# Designing a minibinder for a Eubacteriales DUF4268 domain-containing protein

This site asks a binder to cover aromatic and aliphatic side chains, satisfy the exposed backbone of a strand, and accommodate charges of both signs around the rim. It belongs to a DUF4268 domain-containing protein from Eubacteriales, and the binder is a three-helix protein of 74 residues.

Target sequence: MFLFRKKEMDIAAAKQFWKWFVENEQWIIDNVSSNGVEVVWAIDAQIKPVFPYFKKELEFQLGFNHGIGKFFFFHFGNKNLISDAQKLDELMPESLRQRWSFVIEK

Starting binder: VNPNPKTIEEVLESAEELQREYAEEGFVGGQRFLRKLRRLLEEGASPEERREAARRWRRIRRYYRRVEREFRRQ

Modelled complex:
Amino acid sequence: MFLFRKKEMDIAAAKQFWKWFVENEQWIIDNVSSNGVEVVWAIDAQIKPVFPYFKKELEFQLGFNHGIGKFFFFHFGNKNLISDAQKLDELMPESLRQRWSFVIEK
Amino acid sequence: VNPNPKTIEEVLESAEELQREYAEEGFVGGQRFLRKLRRLLEEGASPEERREAARRWRRIRRYYRRVEREFRRQ
């Protein structure tokens, strides 16, 4: 019998990531253009625990312009990230969807 | 922006240019990708690593064009 040890997305960390995003949304909007590096590292700290099996650098890009936010998630073909990014998207609070799109790389 | 970079140096140059253009539209990202590229340039990249970097950059560049369509026409 083949035993495949799967590492799965940490659901609690995913919910905490979105909670953090909601709580810090205005800071992100205010700083993404002028302090973008700080925004990226803050997001990195919150999103890394969501994918504990993924030891490489997770790639994302984001912006907010004309009242529209985009968060681009890049999996570069990793099947576990593809599946789990969809689950992360499903956990996104409806309040954020009013201004933000979570866009998974195709 | 070079749509088909072939060396790590060309990929890095193109990615840095793209990041500046993203910033003009209020977007940020790629800091970890840039860090990886700088490491590969300093340490040397295998042919496979070079091709992978170019593939990843082209995937990222595609989303820059989406930003252009949505925001620069305004």

All structures and outcomes here come from computational prediction, not laboratory measurement. Each mutant is made from, and compared with, the best design so far, called the incumbent. Target residues are labelled as such, and all others belong to the binder.

## 1. Gly30, Arg56 and Ile60

The first mutant has leucine in place of Gly30, lysine in place of Arg56 and threonine in place of Ile60. The loop glycine's backbone hydrogen-bonds to target Glu59, while the other two, on helix 3, rest on target Phe76, with Ile60 also reaching target Phe74. The mutant ranks far lower. No reliable pose emerges; leucine may crowd the loop, or threonine may cover the rings poorly.

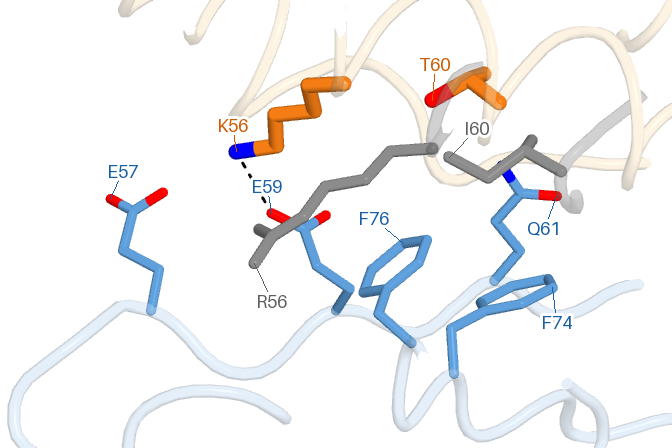
Threonine in place of Ile60 and lysine in place of Arg56 near target Phe74 and Phe76, with old side chains gray, new ones orange and target residues blue. Dashes in these pictures mark polar contacts in a single prediction; the description keeps to bonds found in a majority of the models.

## 2. Ile60 and Tyr63

Leucine goes in place of Ile60 and lysine in place of Tyr63, which lies against target Phe72, Phe74 and Glu105 and hydrogen-bonds to the backbone of target Lys106. The pair is predicted to be very harmful. Placement becomes uncertain, perhaps because a charge suits this aromatic patch badly.

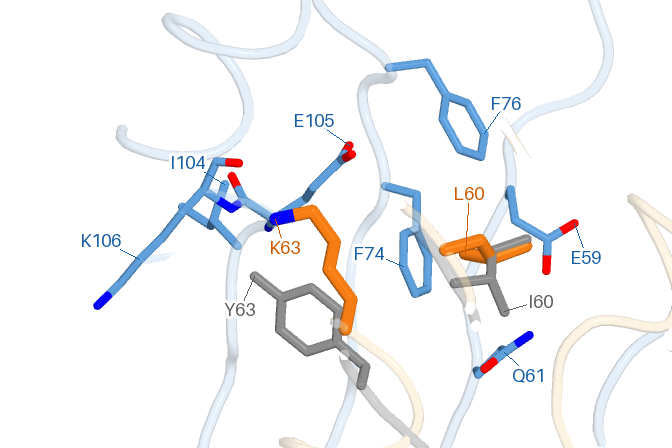
Lys63 and Leu60, overlaid on the earlier pose, near target Phe74, Phe76 and Glu105.

## 3. Glu25 and Gly30

This mutant carries histidine in place of Glu25 and valine in place of Gly30, whose backbones hydrogen-bond to target Asn65 and Glu59 respectively. The modelled interface deteriorates sharply, leaving no dependable pose. As in the first mutant, position 30 may lack room for a side chain.

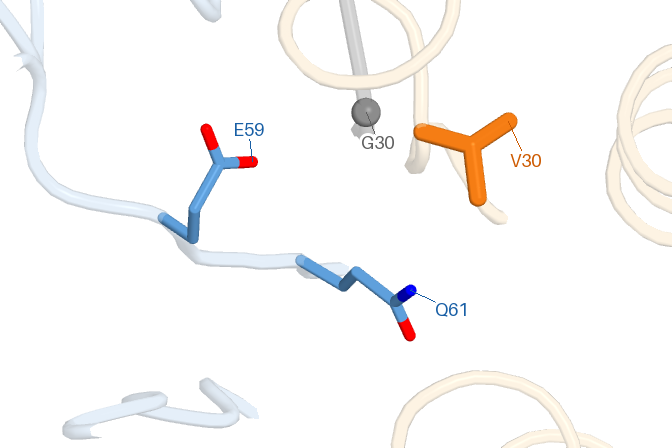
Valine in place of Gly30, near target Glu59 and Gln61.

## 4. Gly26 and Arg35

The changes are lysine in place of Gly26 and histidine in place of Arg35. Gly26 pairs backbones with target Phe64; Arg35, on helix 2, touches target Trp41 and forms a salt bridge with target Glu57. The result ranks much lower and cannot be placed reliably. Lost loop flexibility or the lost positive charge at 35 could be responsible.

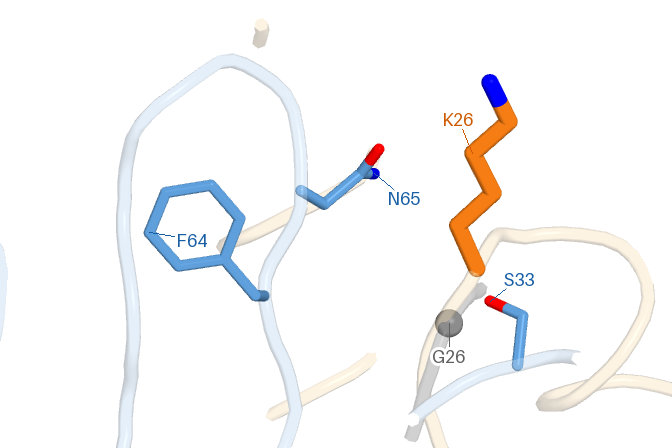
Lysine in place of Gly26, near target Phe64 and Asn65.

## 5. Val28 and Gln74

Threonine stands in place of Val28, and leucine in place of the terminal Gln74, which hydrogen-bonds to target His66. Val28 nestles among target Val32, Gly36, Val40 and Leu62, pairing backbones with the last. These changes are predicted to be highly harmful. No clear pose remains, but burying a hydroxyl in that nonpolar pocket is a plausible cost.

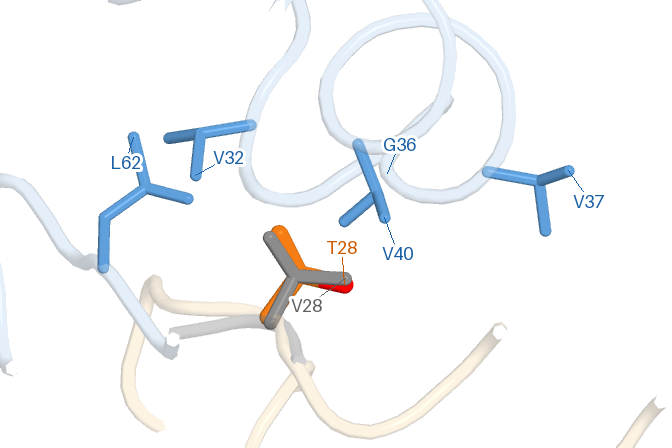
Threonine in place of Val28, among target Val32, Val40 and Leu62.

## 6. Gln31, Arg32 and Ile60

Here glutamate is in place of Gln31, lysine in place of Arg32 and leucine in place of Ile60. Gln31 touches target Val37; Arg32 lies along target Trp41, Glu57 and Leu58 and pairs with target Asp44. The mutant ranks far lower. Lys32 and Leu60 preserve similar contacts, but Glu31 only grazes the target, and Phe27 leaves target Lys70 and Phe72. A carboxylate may be unwelcome beside the target's valines.

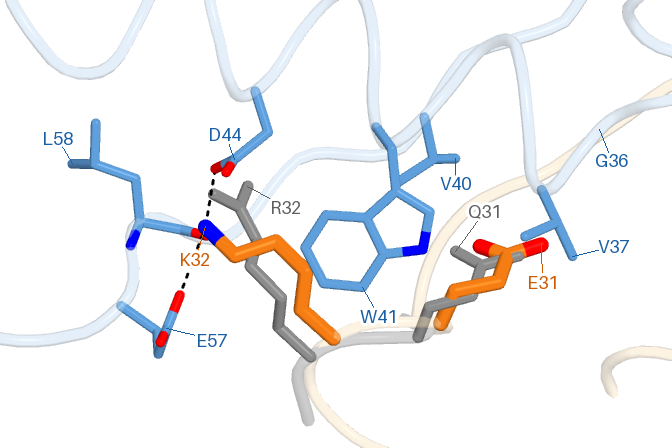
Lysine in place of Arg32 and glutamate in place of Gln31, near target Val37, Trp41 and Asp44.

## 7. Phe27 and Arg32

Histidine in place of Phe27 accompanies glycine in place of Arg32. The loop phenylalanine spans target Leu62, Gly63, Lys70 and Phe72. The modelled interface deteriorates greatly. His27 hydrogen-bonds to target Gln61 and the Leu62 backbone but misses target Phe72, and Gly32 cannot pair with target Asp44. New hydrogen bonds apparently fail to compensate.

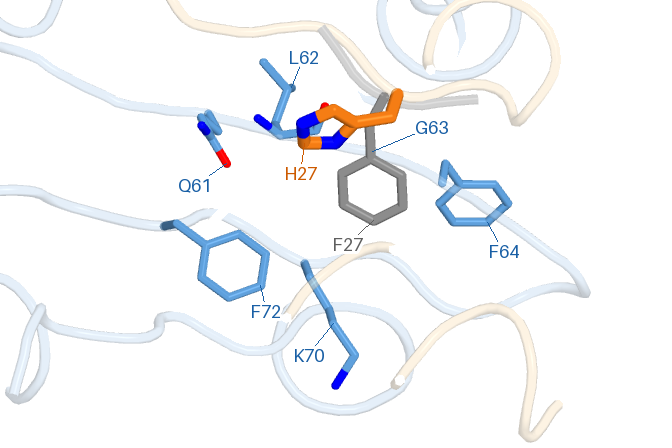
Histidine in place of Phe27, near target Gln61, Leu62 and Phe72.

## 8. Gln31 and Arg62

This mutant puts phenylalanine in place of Gln31, next to target Val37, and tyrosine in place of Arg62, which hydrogen-bonds to the backbone of target Lys106. It ranks much lower. Without a trustworthy pose, crowding of the target helix by Phe31 is only a guess.

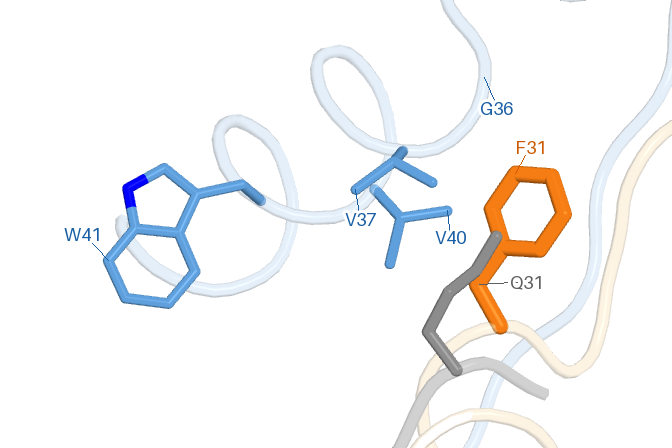
Phenylalanine in place of Gln31, near target Val37, Val40 and Trp41.

## 9. Arg59 and Glu70

With lysine in place of Arg59 and methionine in place of Glu70, the changes fall on salt bridges to target Glu105 and Lys70 respectively. Together they are predicted to be very harmful. Lys59 keeps its bridge, whereas Met70 merely rests against target Lys70 and Phe72, suggesting that the lost charge pair matters.

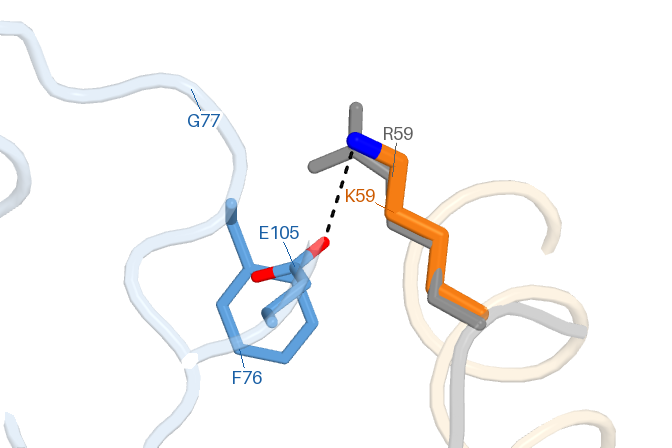
Lysine in place of Arg59, near target Phe76 and Glu105.

## 10. Arg32 and Tyr63

Lysine goes in place of Arg32, the partner of target Asp44, and glutamate in place of Tyr63 on the aromatic patch. The mutant ranks lower. Lys32 retains the salt bridge, but the binder shifts: Glu63 leaves target Phe72 and hydrogen-bonds to the backbone of target His75 and Phe76. The carboxylate's need for polar partners may drive the move.

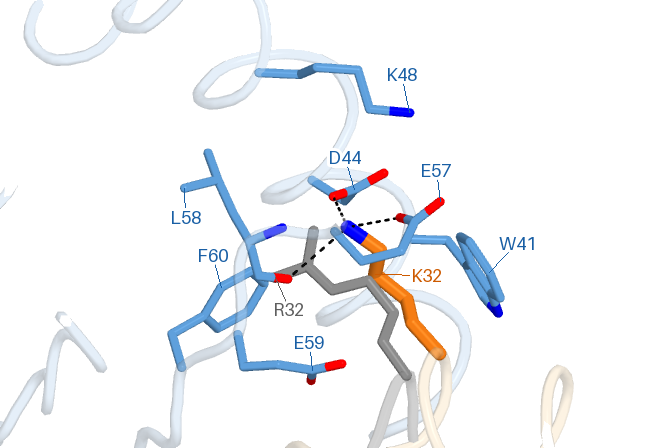
Lysine in place of Arg32, near target Trp41, Asp44 and Glu57.

## 11. Phe27 and Arg66

Aspartate sits in place of Phe27, which covers target Leu62 and Phe72, and isoleucine in place of Arg66, close to the like-charged target Lys70. The modelled interface deteriorates severely, with no settled pose. Charging a hydrophobic contact probably outweighs any relief of repulsion.

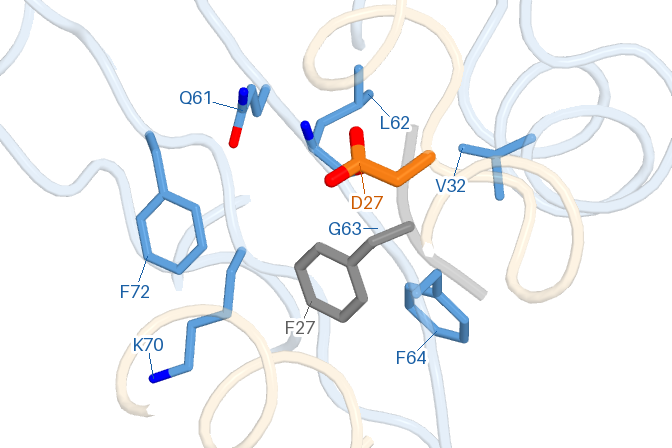
Aspartate in place of Phe27, overlaid on the earlier pose, near target Leu62 and Phe72.

## 12. Ile60 and Tyr63

Leucine in place of Ile60 comes with proline in place of Tyr63, both facing the target's phenylalanines. This mutant ranks higher and becomes the incumbent. Pro63 touches target Phe72, Phe74 and Glu105, while Leu60 adds contact with target Glu59 and a backbone hydrogen bond to target Gln61. Mutant 2 differs only by having lysine at 63, so a compact nonpolar ring seems to suit the patch better, despite proline's tendency to bend helices.

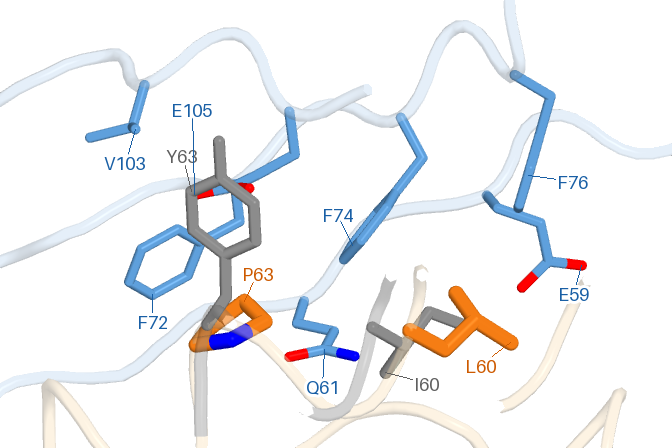
Proline in place of Tyr63 and leucine in place of Ile60, near target Phe72, Phe74 and Phe76.

## 13. Arg32, Arg59 and Pro63

The changes are lysine in place of Arg32, glutamine in place of Arg59 and glutamate in place of Pro63. Arg32 now pairs with target Asp44 and Glu57, and Arg59 touches target Phe76 and Lys106. The combination is predicted to be strongly harmful. Lys32 approaches target Lys48, Glu63 misses target Phe72, and Gly26 loses its backbone pairing. Repulsion and poorer aromatic coverage may both contribute.

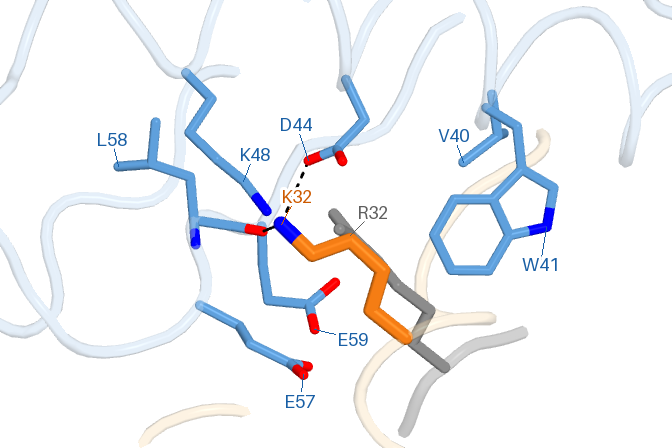
Lysine in place of Arg32, near target Asp44 and Lys48.

## 14. Arg32, Arg35 and Phe71

This mutant has lysine in place of Arg32, glutamate in place of Arg35 and tryptophan in place of Phe71. Arg35 only brushes target Glu57, while Phe71 meets target Asn65, His66, Ile68 and Lys70. The modelled interface deteriorates. Lys32 keeps both salt bridges, Glu35 touches target Trp41, and Trp71 moves toward target Gly63 and Phe64. The displaced ring, or an acid near the target's acids, could explain it.

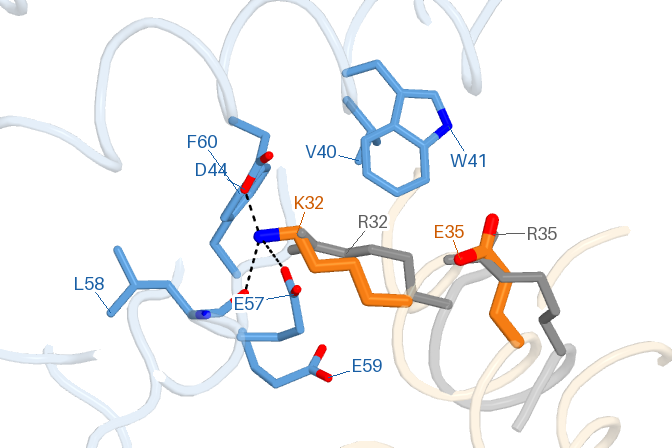
Lysine in place of Arg32 and glutamate in place of Arg35, near target Trp41, Asp44 and Glu57.

## 15. Arg56, Arg59 and Glu70

Helix 3 receives glutamine in place of Arg56, phenylalanine in place of Arg59 and asparagine in place of Glu70. Both arginines lean on target Phe76, and Glu70 pairs with target Lys70. The mutant ranks far lower. Its pose is unreliable, though the result fits mutant 9 in suggesting a need for the acid at 70.

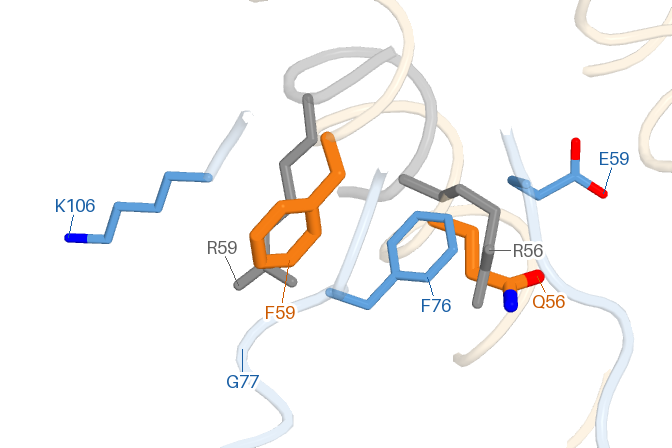
Phenylalanine in place of Arg59 and glutamine in place of Arg56, near target Glu59 and Phe76.

## 16. Tyr22, Phe27 and Tyr64

Methionine goes in place of Tyr22, and leucine in place of both Phe27 and Tyr64. The tyrosines touch target Gln61, and Phe27 still covers target Leu62 and Phe72. The modelled interface improves, and all three changes carry forward. Leu27 keeps those two contacts, Met22 stays on target Gln61, and Leu64 also reaches target Phe74. Slimmer hydrophobic side chains may fit more comfortably, although Gly26 loses its backbone pairing.

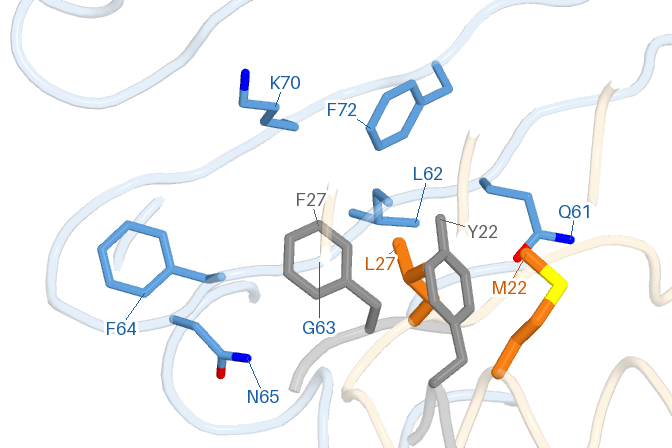
Leucine in place of Phe27 and methionine in place of Tyr22, near target Gln61, Leu62 and Phe72.

## 17. Arg50 and Arg62

Glutamate stands in place of both Arg50 and Arg62, helix 3 residues without lasting target contacts. The pair is predicted to be helpful, giving a new incumbent. Neither glutamate engages the target steadily, but Arg56 gains a salt bridge to target Glu57. Direct contacts do not explain the result; reducing the binder's excess positive charge may help.

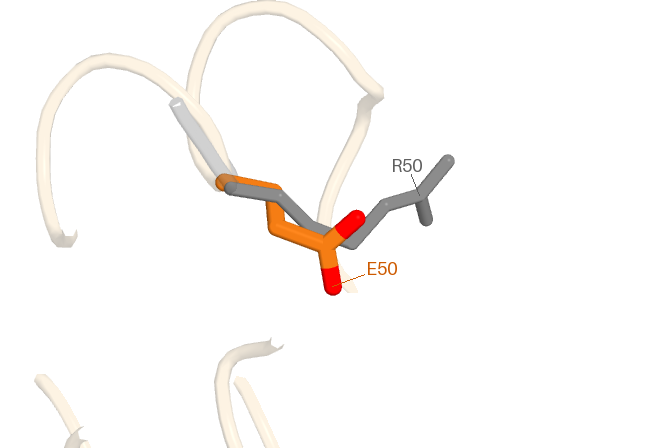
Glutamate in place of Arg50, with no target residue near enough to show.

## 18. Leu27 and Leu64

This mutant places alanine in place of Leu27, over target Leu62 and Phe72, and phenylalanine in place of Leu64, over target Gln61 and Phe74. It ranks much lower. Ala27 scarcely reaches the target and Phe64 loses target Phe74, so thinner hydrophobic packing is the likely cause.

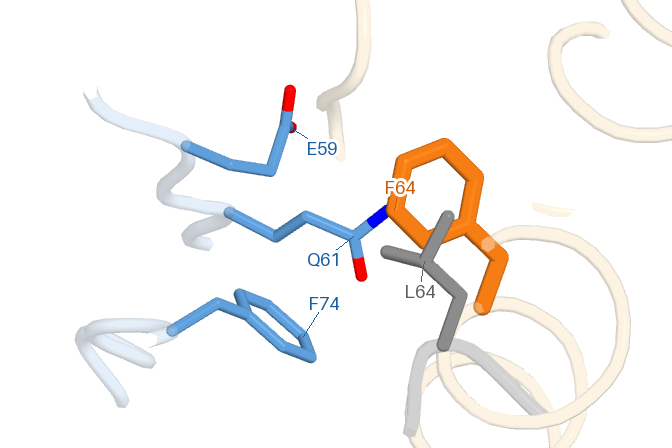
Phenylalanine in place of Leu64, near target Gln61 and Phe74.

## 19. Leu27, Gln31 and Arg59

Valine in place of Leu27 joins tryptophan in place of Gln31 and threonine in place of Arg59. Gln31 now lies against target Val37, Val40 and Trp41, and Arg59 against target Phe76. The modelled interface deteriorates sharply. Val27 makes only glancing contact, Trp31 offers just a backbone hydrogen bond to target Glu59, and Thr59 disengages. Lost packing at any of these positions could be responsible.

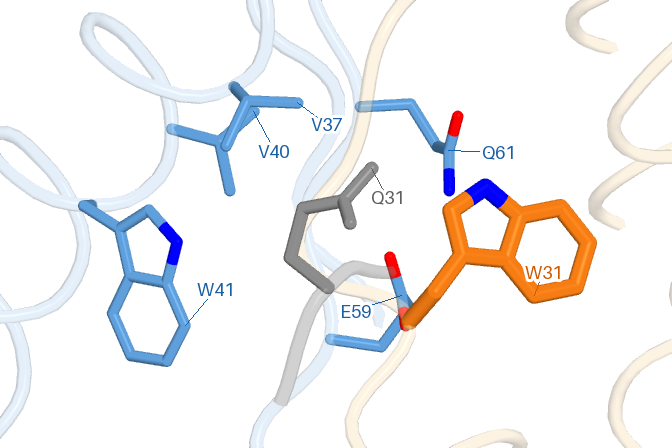
Tryptophan in place of Gln31, near target Val37, Trp41 and Glu59.

## What the target wants

Mutant 17 is the best design and ranks far higher than the start. It carries Met22, Leu27, Glu50, Leu60, Glu62, Pro63 and Leu64, and its interface is predicted with confidence.

Final binder: VNPNPKTIEEVLESAEELQREMAEEGLVGGQRFLRKLRRLLEEGASPEEEREAARRWRRLREPLRRVEREFRRQ

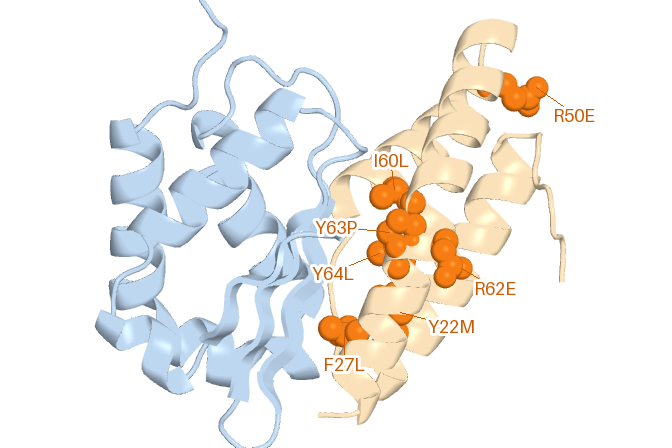
The final complex, with the target pale blue, the binder pale orange and changed side chains as orange spheres.

Because changes come in groups, preferences at single positions remain inferences. In the loop, the predictions favor Val28 in its nonpolar pocket with its backbone paired to target Leu62, leucine or phenylalanine at 27, and glycines at 26 and 30. On helix 3, they favor moderately sized nonpolar residues at 60, 63, 64 and 67 over target Phe72, Phe74 and Phe76, with Phe71 alongside.

Around that core, they favor Gln31 against the target helix, Arg59 on target Phe76, and salt bridges from Arg32, Arg56 and Glu70 to target Asp44, Glu57 and Lys70 respectively, with less positive charge away from the interface. They disfavor small or polar residues at 27, large rings or an acid at 31, and either charge at 63. Every mutant that replaces Arg32 or Glu70 also ranks lower.